The target is a DUF3168 domain-containing protein from an unclassified Thauera.

Target sequence: MPDALSQNAIDALGVAVDSLLPDAPPAGLSRTRALDVRHVRPLGLGGYVGHHVAPEGALFGRRLNARLNLSINGGSEADARAHVHNLASHLLSLSRSELHAAGIHRMARADSSDARAILFDIDFEFIRPPATSEGVITDLILDIAPDG

Starting nanobody binder (both chains are numbered sequentially): QVQLVETGGGLVQTGGSLRLSCKASGRTSDISAVGWFRQAPGKERDFVAKIYLELGRITYADSVKGRFTISRDNASNMVYLLMNNLKPEDTAVYYCAARLIGTTSTTFNEEDDYWGQGTQVTVSS

Backbone model:
């Protein structure tokens, strides 16, 4: 069983992927994802990546390597293949800025033997968000610990 | 279990504005995303806007870009849809929906997500 921070990172990768997908596939098709997490390791020195000043607190993180499988279900073979092509084109067109904003540092297409599936190898970094406050948040300062 | 209640609907003139509210209660800490959808009579439910709460990523349907703004207030578990420059074609029942962390389908749907009962928005000519 992964620890709580590692499980939070795995869940966050799922959300990050979903946030970059188009809202809906064409009528008659559905889309699901599966993640095969290969490695989870501490980010920074023992997981420490810096210190937040408002609200006050240490920041901890994880780095993940995972295989993403996006599966297209339903519809005719022709419709599914067309959607696989369009979805792959969409994902491959995402800017580095968009990927990095979602915590994804590498997303590389892998070969698939299934015409209804798209495979990606992903490197993902997760930093536990600071506690929220109701007041004004003016700055977020991250002090990166030396590499351990 | 998550419960959602929409408020803020009503009758407004073309060019007017409304702000819809979606209040979430129950196990709200597990919500990863909230979306707004709308359904006009005789039509299918259409995507309007969504927000991924931790990432802050927001997306809009093309038909509402520049006119609608989605936002949130973590303290009150509220998500808002500010609708400006309303047009008669915006007339619909508006629904909010919440998606939990860990859901593997990639689009909001009746089976995997929580939905409110809806609030009517009517835009007069």
């Amino acid at each position: 069983m992964p620890d709580a921070l590692s499980q939070n990172a795995i869940d966050a990768l799922g959300v990050a992927v979903d946030s970059l997908l188009p809202d809906a596939p064409p009528a008659g098709l559905s889309r699901t994802r599966a993640l095969d997490v290969r490695h989870v390791r501490p980010l920074g020195l023992g997981g420490y990546v810096g210190h937040h000043v408002a609200p006050e607190g240490a920041l901890f993180g994880r780095r993940l390597n995972a295989r993403l499988n996006l599966s297209i279900n339903g519809g005719s073979e022709a419709d599914a293949r067309a959607h696989v092509h369009n979805l792959a084109s969409h994902l491959l067109s995402l800017s580095r800025s968009e990927l990095h904003a979602a915590g994804i540092h590498r997303m590389a297409r892998a070969d698939s033997s299934d015409a209804r599936a798209i495979l990606f190898d992903i490197d993902f970094e997760f930093i536990r968000p600071p506690a929220t406050s109701e007041g004004v948040i003016t700055d977020l300062i991250l002090d990166i610990a030396p590499d351990g | 279990q998550v419960q959602l209640v929409e408020t803020g609907g009503g009758l407004v003139q073309t060019g007017g504005s409304l702000r819809l509210s979606c209040k979430a209660s129950g196990r709200t800490s597990d919500i990863s995303a909230v979306g707004w959808f709308r359904q006009a009579p005789g039509k299918e439910r259409d995507f309007v806007a969504k927000i991924y709460l931790e990432l802050g990523r927001i997306t809009y349907a093309d038909s509402v870009k520049g006119r609608f703004t989605i936002s949130r207030d973590n303290a009150s578990n509220m998500v808002y849809l500010l609708m400006n420059n309303l047009k008669p074609e915006d007339t619909a029942v508006y629904y909010c929906a919440a998606r939990l962390i860990g859901t593997t389908s990639t689009t909001f749907n009746e089976e995997d997500d929580y939905w409110g009962q809806g609030t009517q928005v009517t835009v007069s000519s």

All structures and binding effects here are computed predictions, not experimental measurements.

## Trial 1

Problem: How does the starting binder respond to E54D/I101V, in CDR2 and CDR3 respectively?

Solution: The pair is expected to hurt badly, so the start remains the working design. Binder E54 only grazes target P129, while I101 packs against target D11. Both side chains become shorter, and the variant has no reliable pose to show which matters.

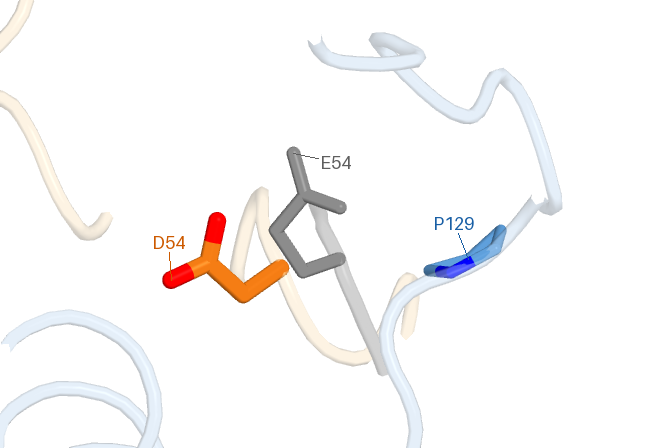
E54D near target P129, with the old side chain gray, the new one orange and target residues blue. Dashes in these pictures mark polar contacts in a single prediction; the description keeps to bonds found in a majority of the models.

## Trial 2

Problem: What does L55I/T107Y, in CDR2 and CDR3, do?

Solution: It is expected to help and becomes the working design. Binder T107 packs only on target A24, whereas Y107 also covers P25, S30 and R31, plausibly because a broad ring can span that loop and strand. Binder I55 keeps leucine's contacts with target V15 and A16 but loses A102. Elsewhere, binder S32 leaves target V15, and R57 loses its packing on target L20 and salt bridge to E98. Neither change can be credited alone.

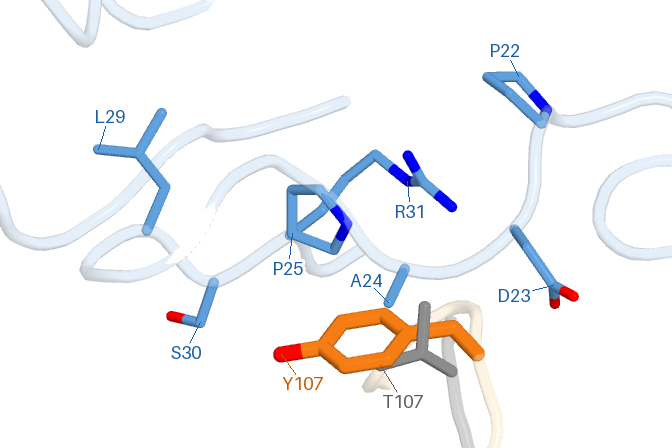
T107Y beside target A24, P25, S30 and R31.

## Trial 3

Problem: Does the CDR3 change R99S matter?

Solution: Yes, it is expected to hurt severely and is dropped. Neither arginine nor serine here contacts the target consistently, so the contacts offer no explanation. Binder R99 may support the shape of CDR3 or supply useful charge.

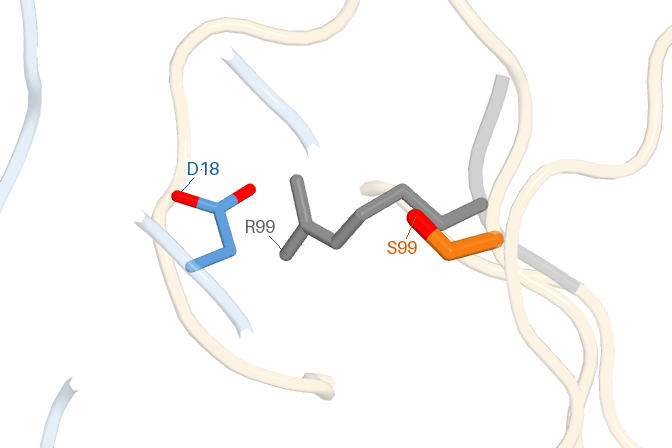
R99S near target D18.

## Trial 4

Problem: How does I101V/Y107K, both in CDR3, fare?

Solution: The changes are expected to hurt greatly and are discarded. No dependable pose emerges. Lysine lacks the flat ring that binder Y107 lays over target A24, P25, S30 and R31, and valine shortens the side chain against target D11. I101V also appears in trial 1, but never alone.

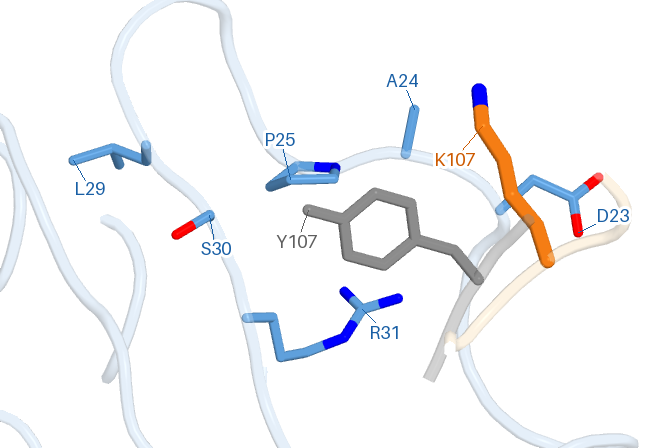
Y107K beside target A24, P25, S30 and R31.

## Trial 5

Problem: What follows from S105P/Y107F in CDR3?

Solution: This is expected to hurt a great deal, and the working design stands. The variant cannot be placed with confidence. Binder S105 only brushes target D18, R31 and T32, but proline could distort the neighboring backbone that pairs with the target strand. Phenylalanine keeps the ring at 107, and the cost of losing the hydroxyl cannot be separated out.

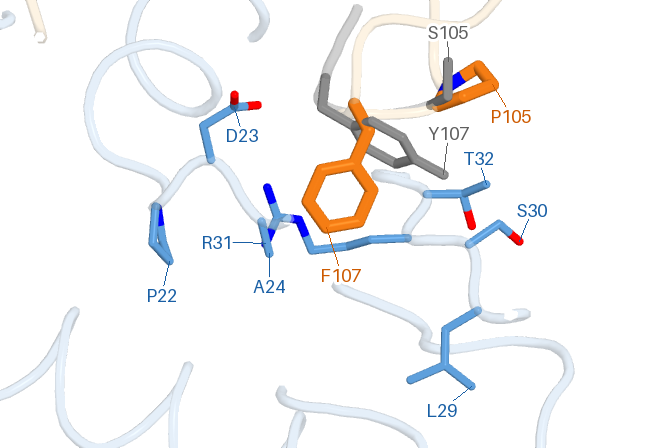
S105P/Y107F near target A24, S30, R31 and T32.

## Trial 6

Problem: What is the effect of R99M/T104I in CDR3?

Solution: Although the pair is expected to hurt sharply and is rejected, it adds contacts. Binder I104 keeps threonine's backbone hydrogen bond with target R33 and now packs on T32. Binder M99 grazes target D18, and T106 gains a backbone hydrogen bond to target R31. These gains do not explain the result, though trial 3 makes losing R99 a reasonable suspect.

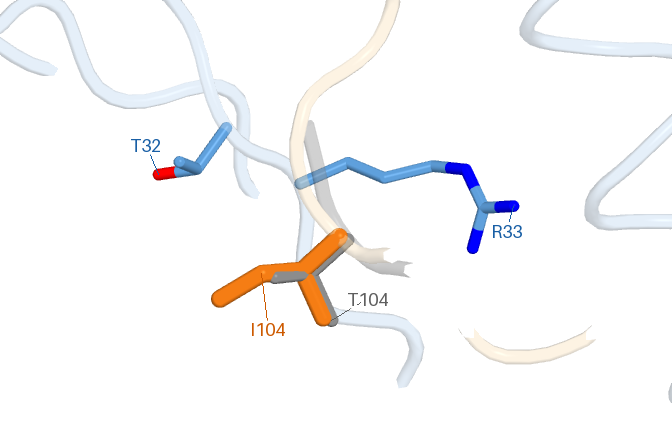
T104I beside target T32 and R33.

## Trial 7

Problem: How does R57S/I101E, in CDR2 and CDR3, compare with the working design?

Solution: It is expected to hurt heavily and is not kept. No trustworthy pose results. Binder R57 packs on and hydrogen-bonds to target S19, which serine may be too short to reach. Glutamate at 101 would put a negative charge near target D11, so either change could be responsible.

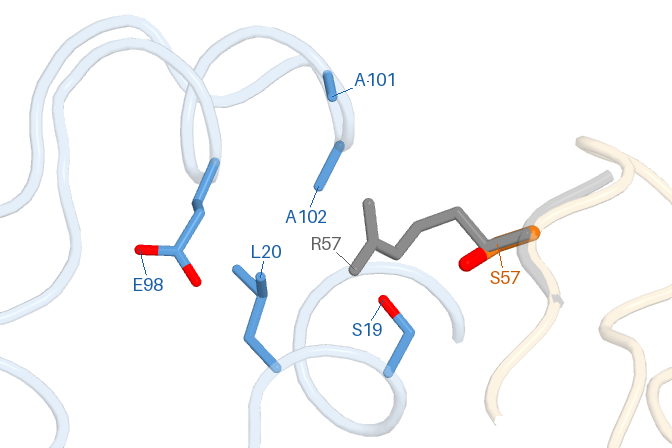
R57S, overlaid on the earlier pose, near target S19, L20 and E98.

## Trial 8

Problem: What happens with Y52R/E54T in CDR2?

Solution: The pair is expected to hurt considerably, leaving the working design unchanged. Binder Y52 rests on the target helix at V15, D18 and S19, and in this design E54 packs on target A12 and F126. The variant has no reliable pose. Flexible, charged arginine may be a poor substitute for a ring against that helix.

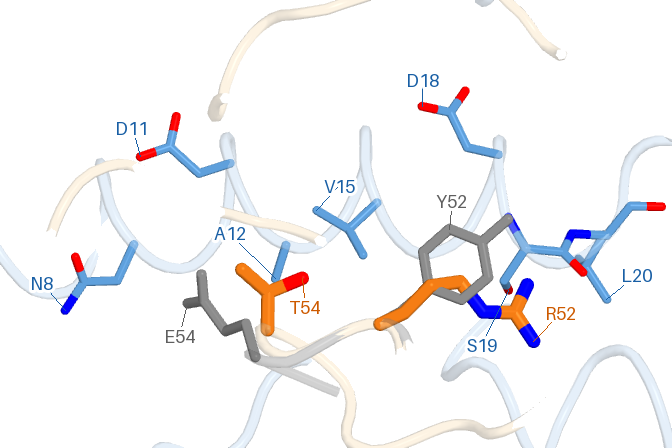
Y52R/E54T, overlaid on the earlier pose, near target A12, V15, D18 and S19.

## Trial 9

Problem: What do the CDR2 and CDR3 changes K50R/Y107W do?

Solution: Together they are expected to hurt badly and are set aside. Binder R50 preserves lysine's salt bridge to target D23, but the pose shifts. Binder W107 packs on target D23 and A24, giving up tyrosine's contacts with P25, S30 and R31. The larger ring may fit less well, though R50 could also drive the shift.

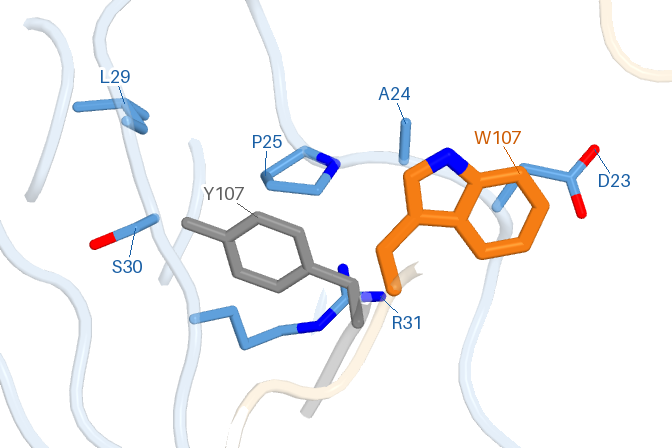
Y107W beside target D23, A24, P25, S30 and R31.

## Trial 10

Problem: How does S105R/Y107R in CDR3 fare?

Solution: It is expected to hurt severely and is dropped. The model finds no convincing pose. Binder S105 has little contact to lose, whereas replacing Y107 removes a well-packed ring and could bring positive charge close to target R31.

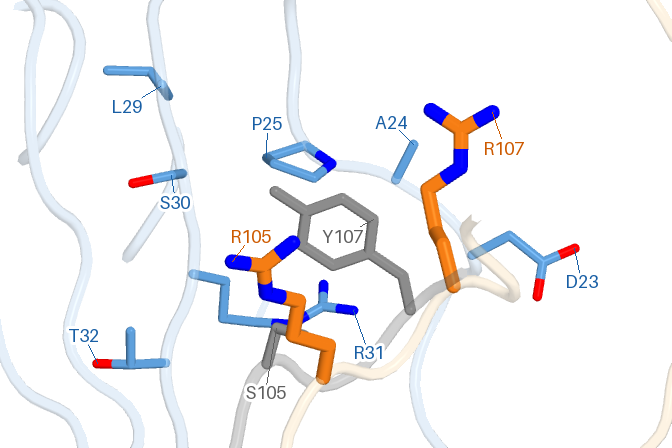
S105R/Y107R near target A24, P25, S30, R31 and T32.

## Trial 11

Problem: What about D30S/S105R, in CDR1 and CDR3?

Solution: This combination is expected to help and becomes the working design. Binder position 30 has no stable target contact before or after, and R105 only brushes target D18, R31 and T32, as serine does. Contacts therefore do not explain the gain. Both changes make the binder more positive, which might suit the acidic residues at this site. The result also points to Y107R as the likelier problem in trial 10.

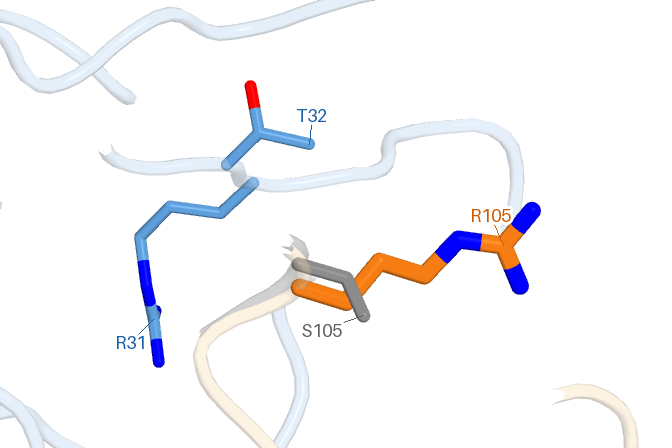
S105R beside target R31 and T32.

## Trial 12

Problem: What is the effect of L100D/Y107T in CDR3?

Solution: These changes are expected to hurt greatly and are discarded. No dependable pose remains. Threonine gives up the ring that covers target A24, P25, S30 and R31. Yet the starting binder docks with T107, so L100D may contribute, perhaps by disturbing CDR3, since L100 has no regular target contact.

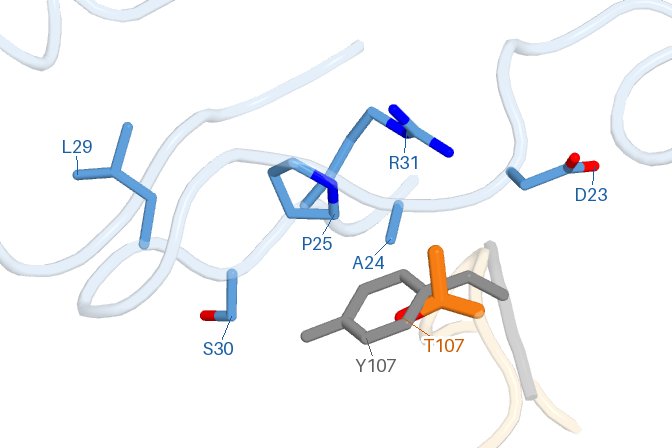
Y107T beside target A24, P25, S30 and R31.

## Trial 13

Problem: How does the binder respond to I55V/Y107R, in CDR2 and CDR3?

Solution: The pair is expected to hurt substantially, so the working design stays. The variant's placement is uncertain. Valine offers less nonpolar surface than binder I55 presents to target V15 and A16, and arginine again displaces the Y107 ring. The shared Y107R makes this resemble trial 10, without clearing I55V.

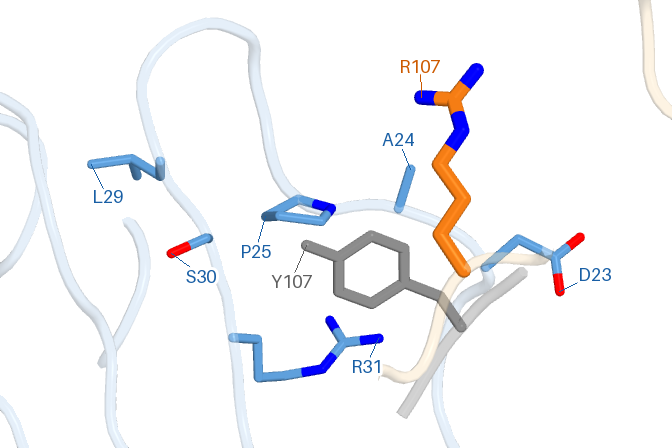
Y107R beside target A24, P25, S30 and R31.

## Trial 14

Problem: What does I101P in CDR3 do?

Solution: It is expected to help and joins the working design. Binder I101 packs on target D11, whereas P101 packs on V15, a better chemical match for a nonpolar side chain. The pose shifts: binder S32 regains target V15, K50 hydrogen-bonds to the backbone of target L21, and R57 packs on target L20. Proline may hold CDR3 in a favorable shape, something valine and glutamate would not do.

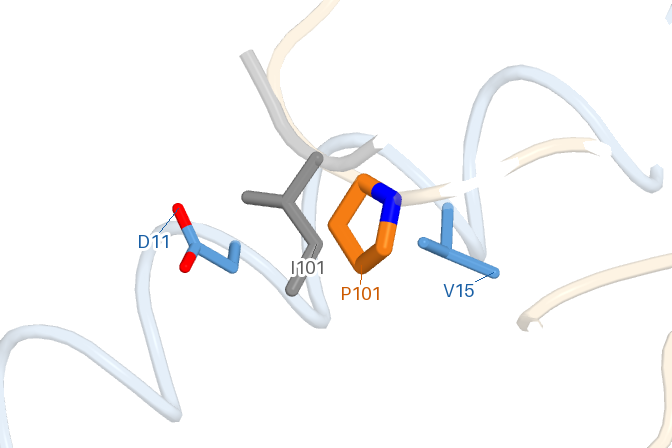
I101P beside target D11 and V15.

## Trial 15

Problem: Does T106I in CDR3 make a difference?

Solution: Yes, it is expected to hurt severely and is rejected. Binder T106 packs among target D18, L21, T32 and R33 and hydrogen-bonds with R31, through both backbone pairing and side-chain bonding. With isoleucine, no reliable pose is found. This site probably needs threonine's hydroxyl, its smaller size, or both.

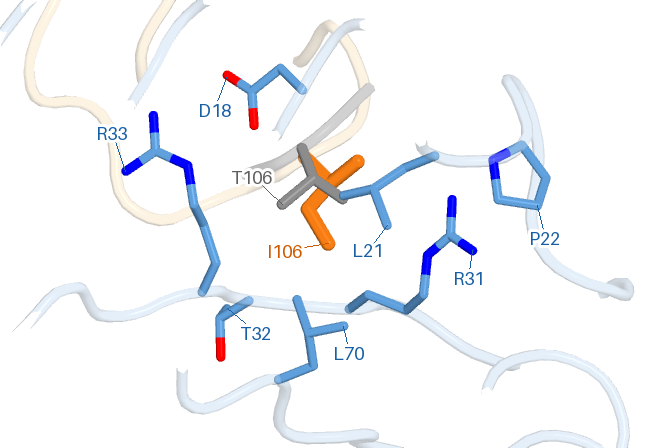
T106I among target D18, L21, R31, T32 and R33.

## Trial 16

Problem: How does T28D/Y52K, in CDR1 and CDR2, fare?

Solution: It is expected to hurt a great deal and is not kept. The variant has no credible pose. Binder T28 makes no lasting target contact, so suspicion falls on removing the Y52 ring from target V15, D18 and S19. As in trial 8, a positive side chain at 52 accompanies the loss, but again alongside another change.

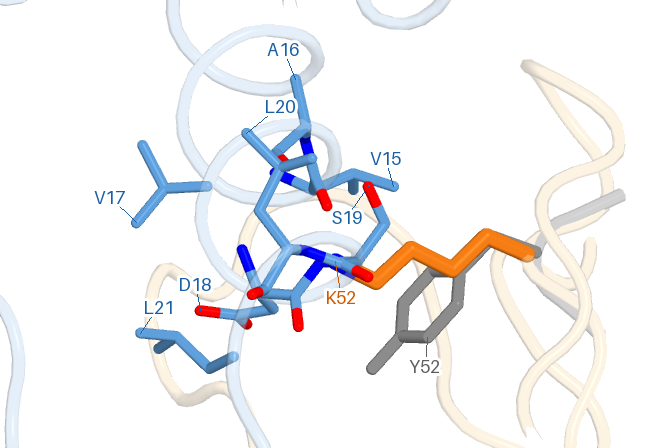
Y52K, overlaid on the earlier pose, near target V15, D18 and S19.

## Trial 17

Problem: What follows from E54R/Y107T, in CDR2 and CDR3?

Solution: The pair is expected to hurt, and the working design stands. Binder E54 has no steady contact in this design, while R54 packs on target F126 and hydrogen-bonds to the I127 backbone. Binder T59 gains a hydrogen bond to target D23, and T106 packs on target R31. However, T107 only skims target D23, A24, P25 and R31, where tyrosine packs. Binder K50 also loses its bond to target L21, and P101 leaves target V15. The losses apparently outweigh the gains.

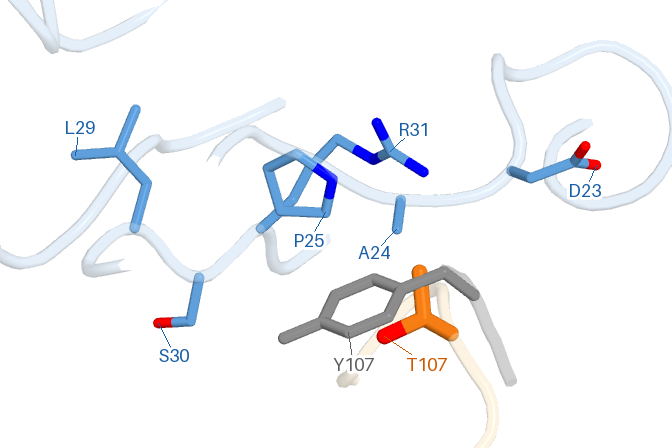
Y107T beside target D23, A24, P25, S30 and R31.

## Trial 18

Problem: What is the effect of S29G/R57P, in CDR1 and CDR2?

Solution: The changes are expected to hurt heavily and are dropped. Binder position 29 has no steady contact either way. Binder R57 hydrogen-bonds to the target S19 backbone, packs on S19 and L20 and forms a salt bridge with E98, whereas proline merely grazes S19. The pose shifts, and binder K50, I55 and T106 lose interactions with the target's L21 backbone, V15 and R31 backbone, respectively. Losing arginine's reach and charge is the likelier cause.

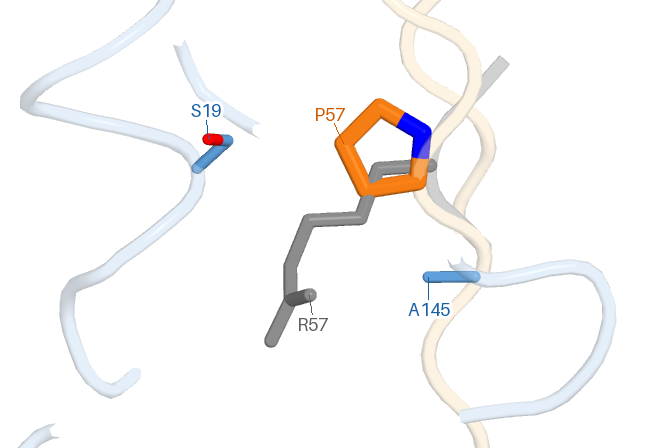
R57P near target S19 and A145, with the earlier binder overlaid on the variant's pose.

## What the target wants

The best design comes from trial 14 and carries D30S/L55I/I101P/S105R/T107Y. It is predicted to bind far better than the start, with a confidently modelled interface.

Final sequence: QVQLVETGGGLVQTGGSLRLSCKASGRTSSISAVGWFRQAPGKERDFVAKIYLEIGRITYADSVKGRFTISRDNASNMVYLLMNNLKPEDTAVYYCAARLPGTTRTYFNEEDDYWGQGTQVTVSS

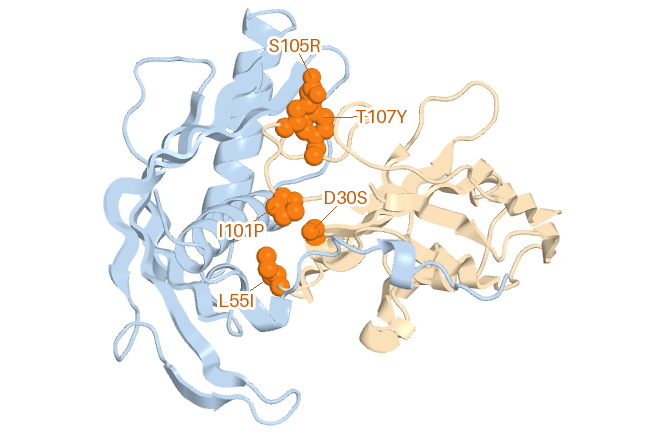
The final complex, with the target pale blue, the binder pale orange and side chains that differ from the start as orange spheres.

Against the target helix around V15, the predictions favor nonpolar and aromatic packing from binder Y52, I55 and P101, joined by S32. Proline at 101 is the only helpful change tested alone. Long, positive side chains appear to suit the adjoining surface: binder R57 reaches target S19, L20 and E98, and K50 bonds to the target L21 backbone, while framework F47 packs on target D23.

Along the target strand from R31 to R33, the predictions favor backbone hydrogen bonds from binder T103, T104 and T106, with a small, hydroxyl-bearing side chain at 106. Tyrosine is the preferred residue at 107, spanning the target's D23 to P25 loop and S30 and R31, although every change there comes with another.

The clearest changes to avoid are T106I and R99S, each expected to hurt badly by itself, even though R99 has no steady target contact. Paired changes also argue against replacing Y52 with a positive residue, shortening R57 or giving up Y107.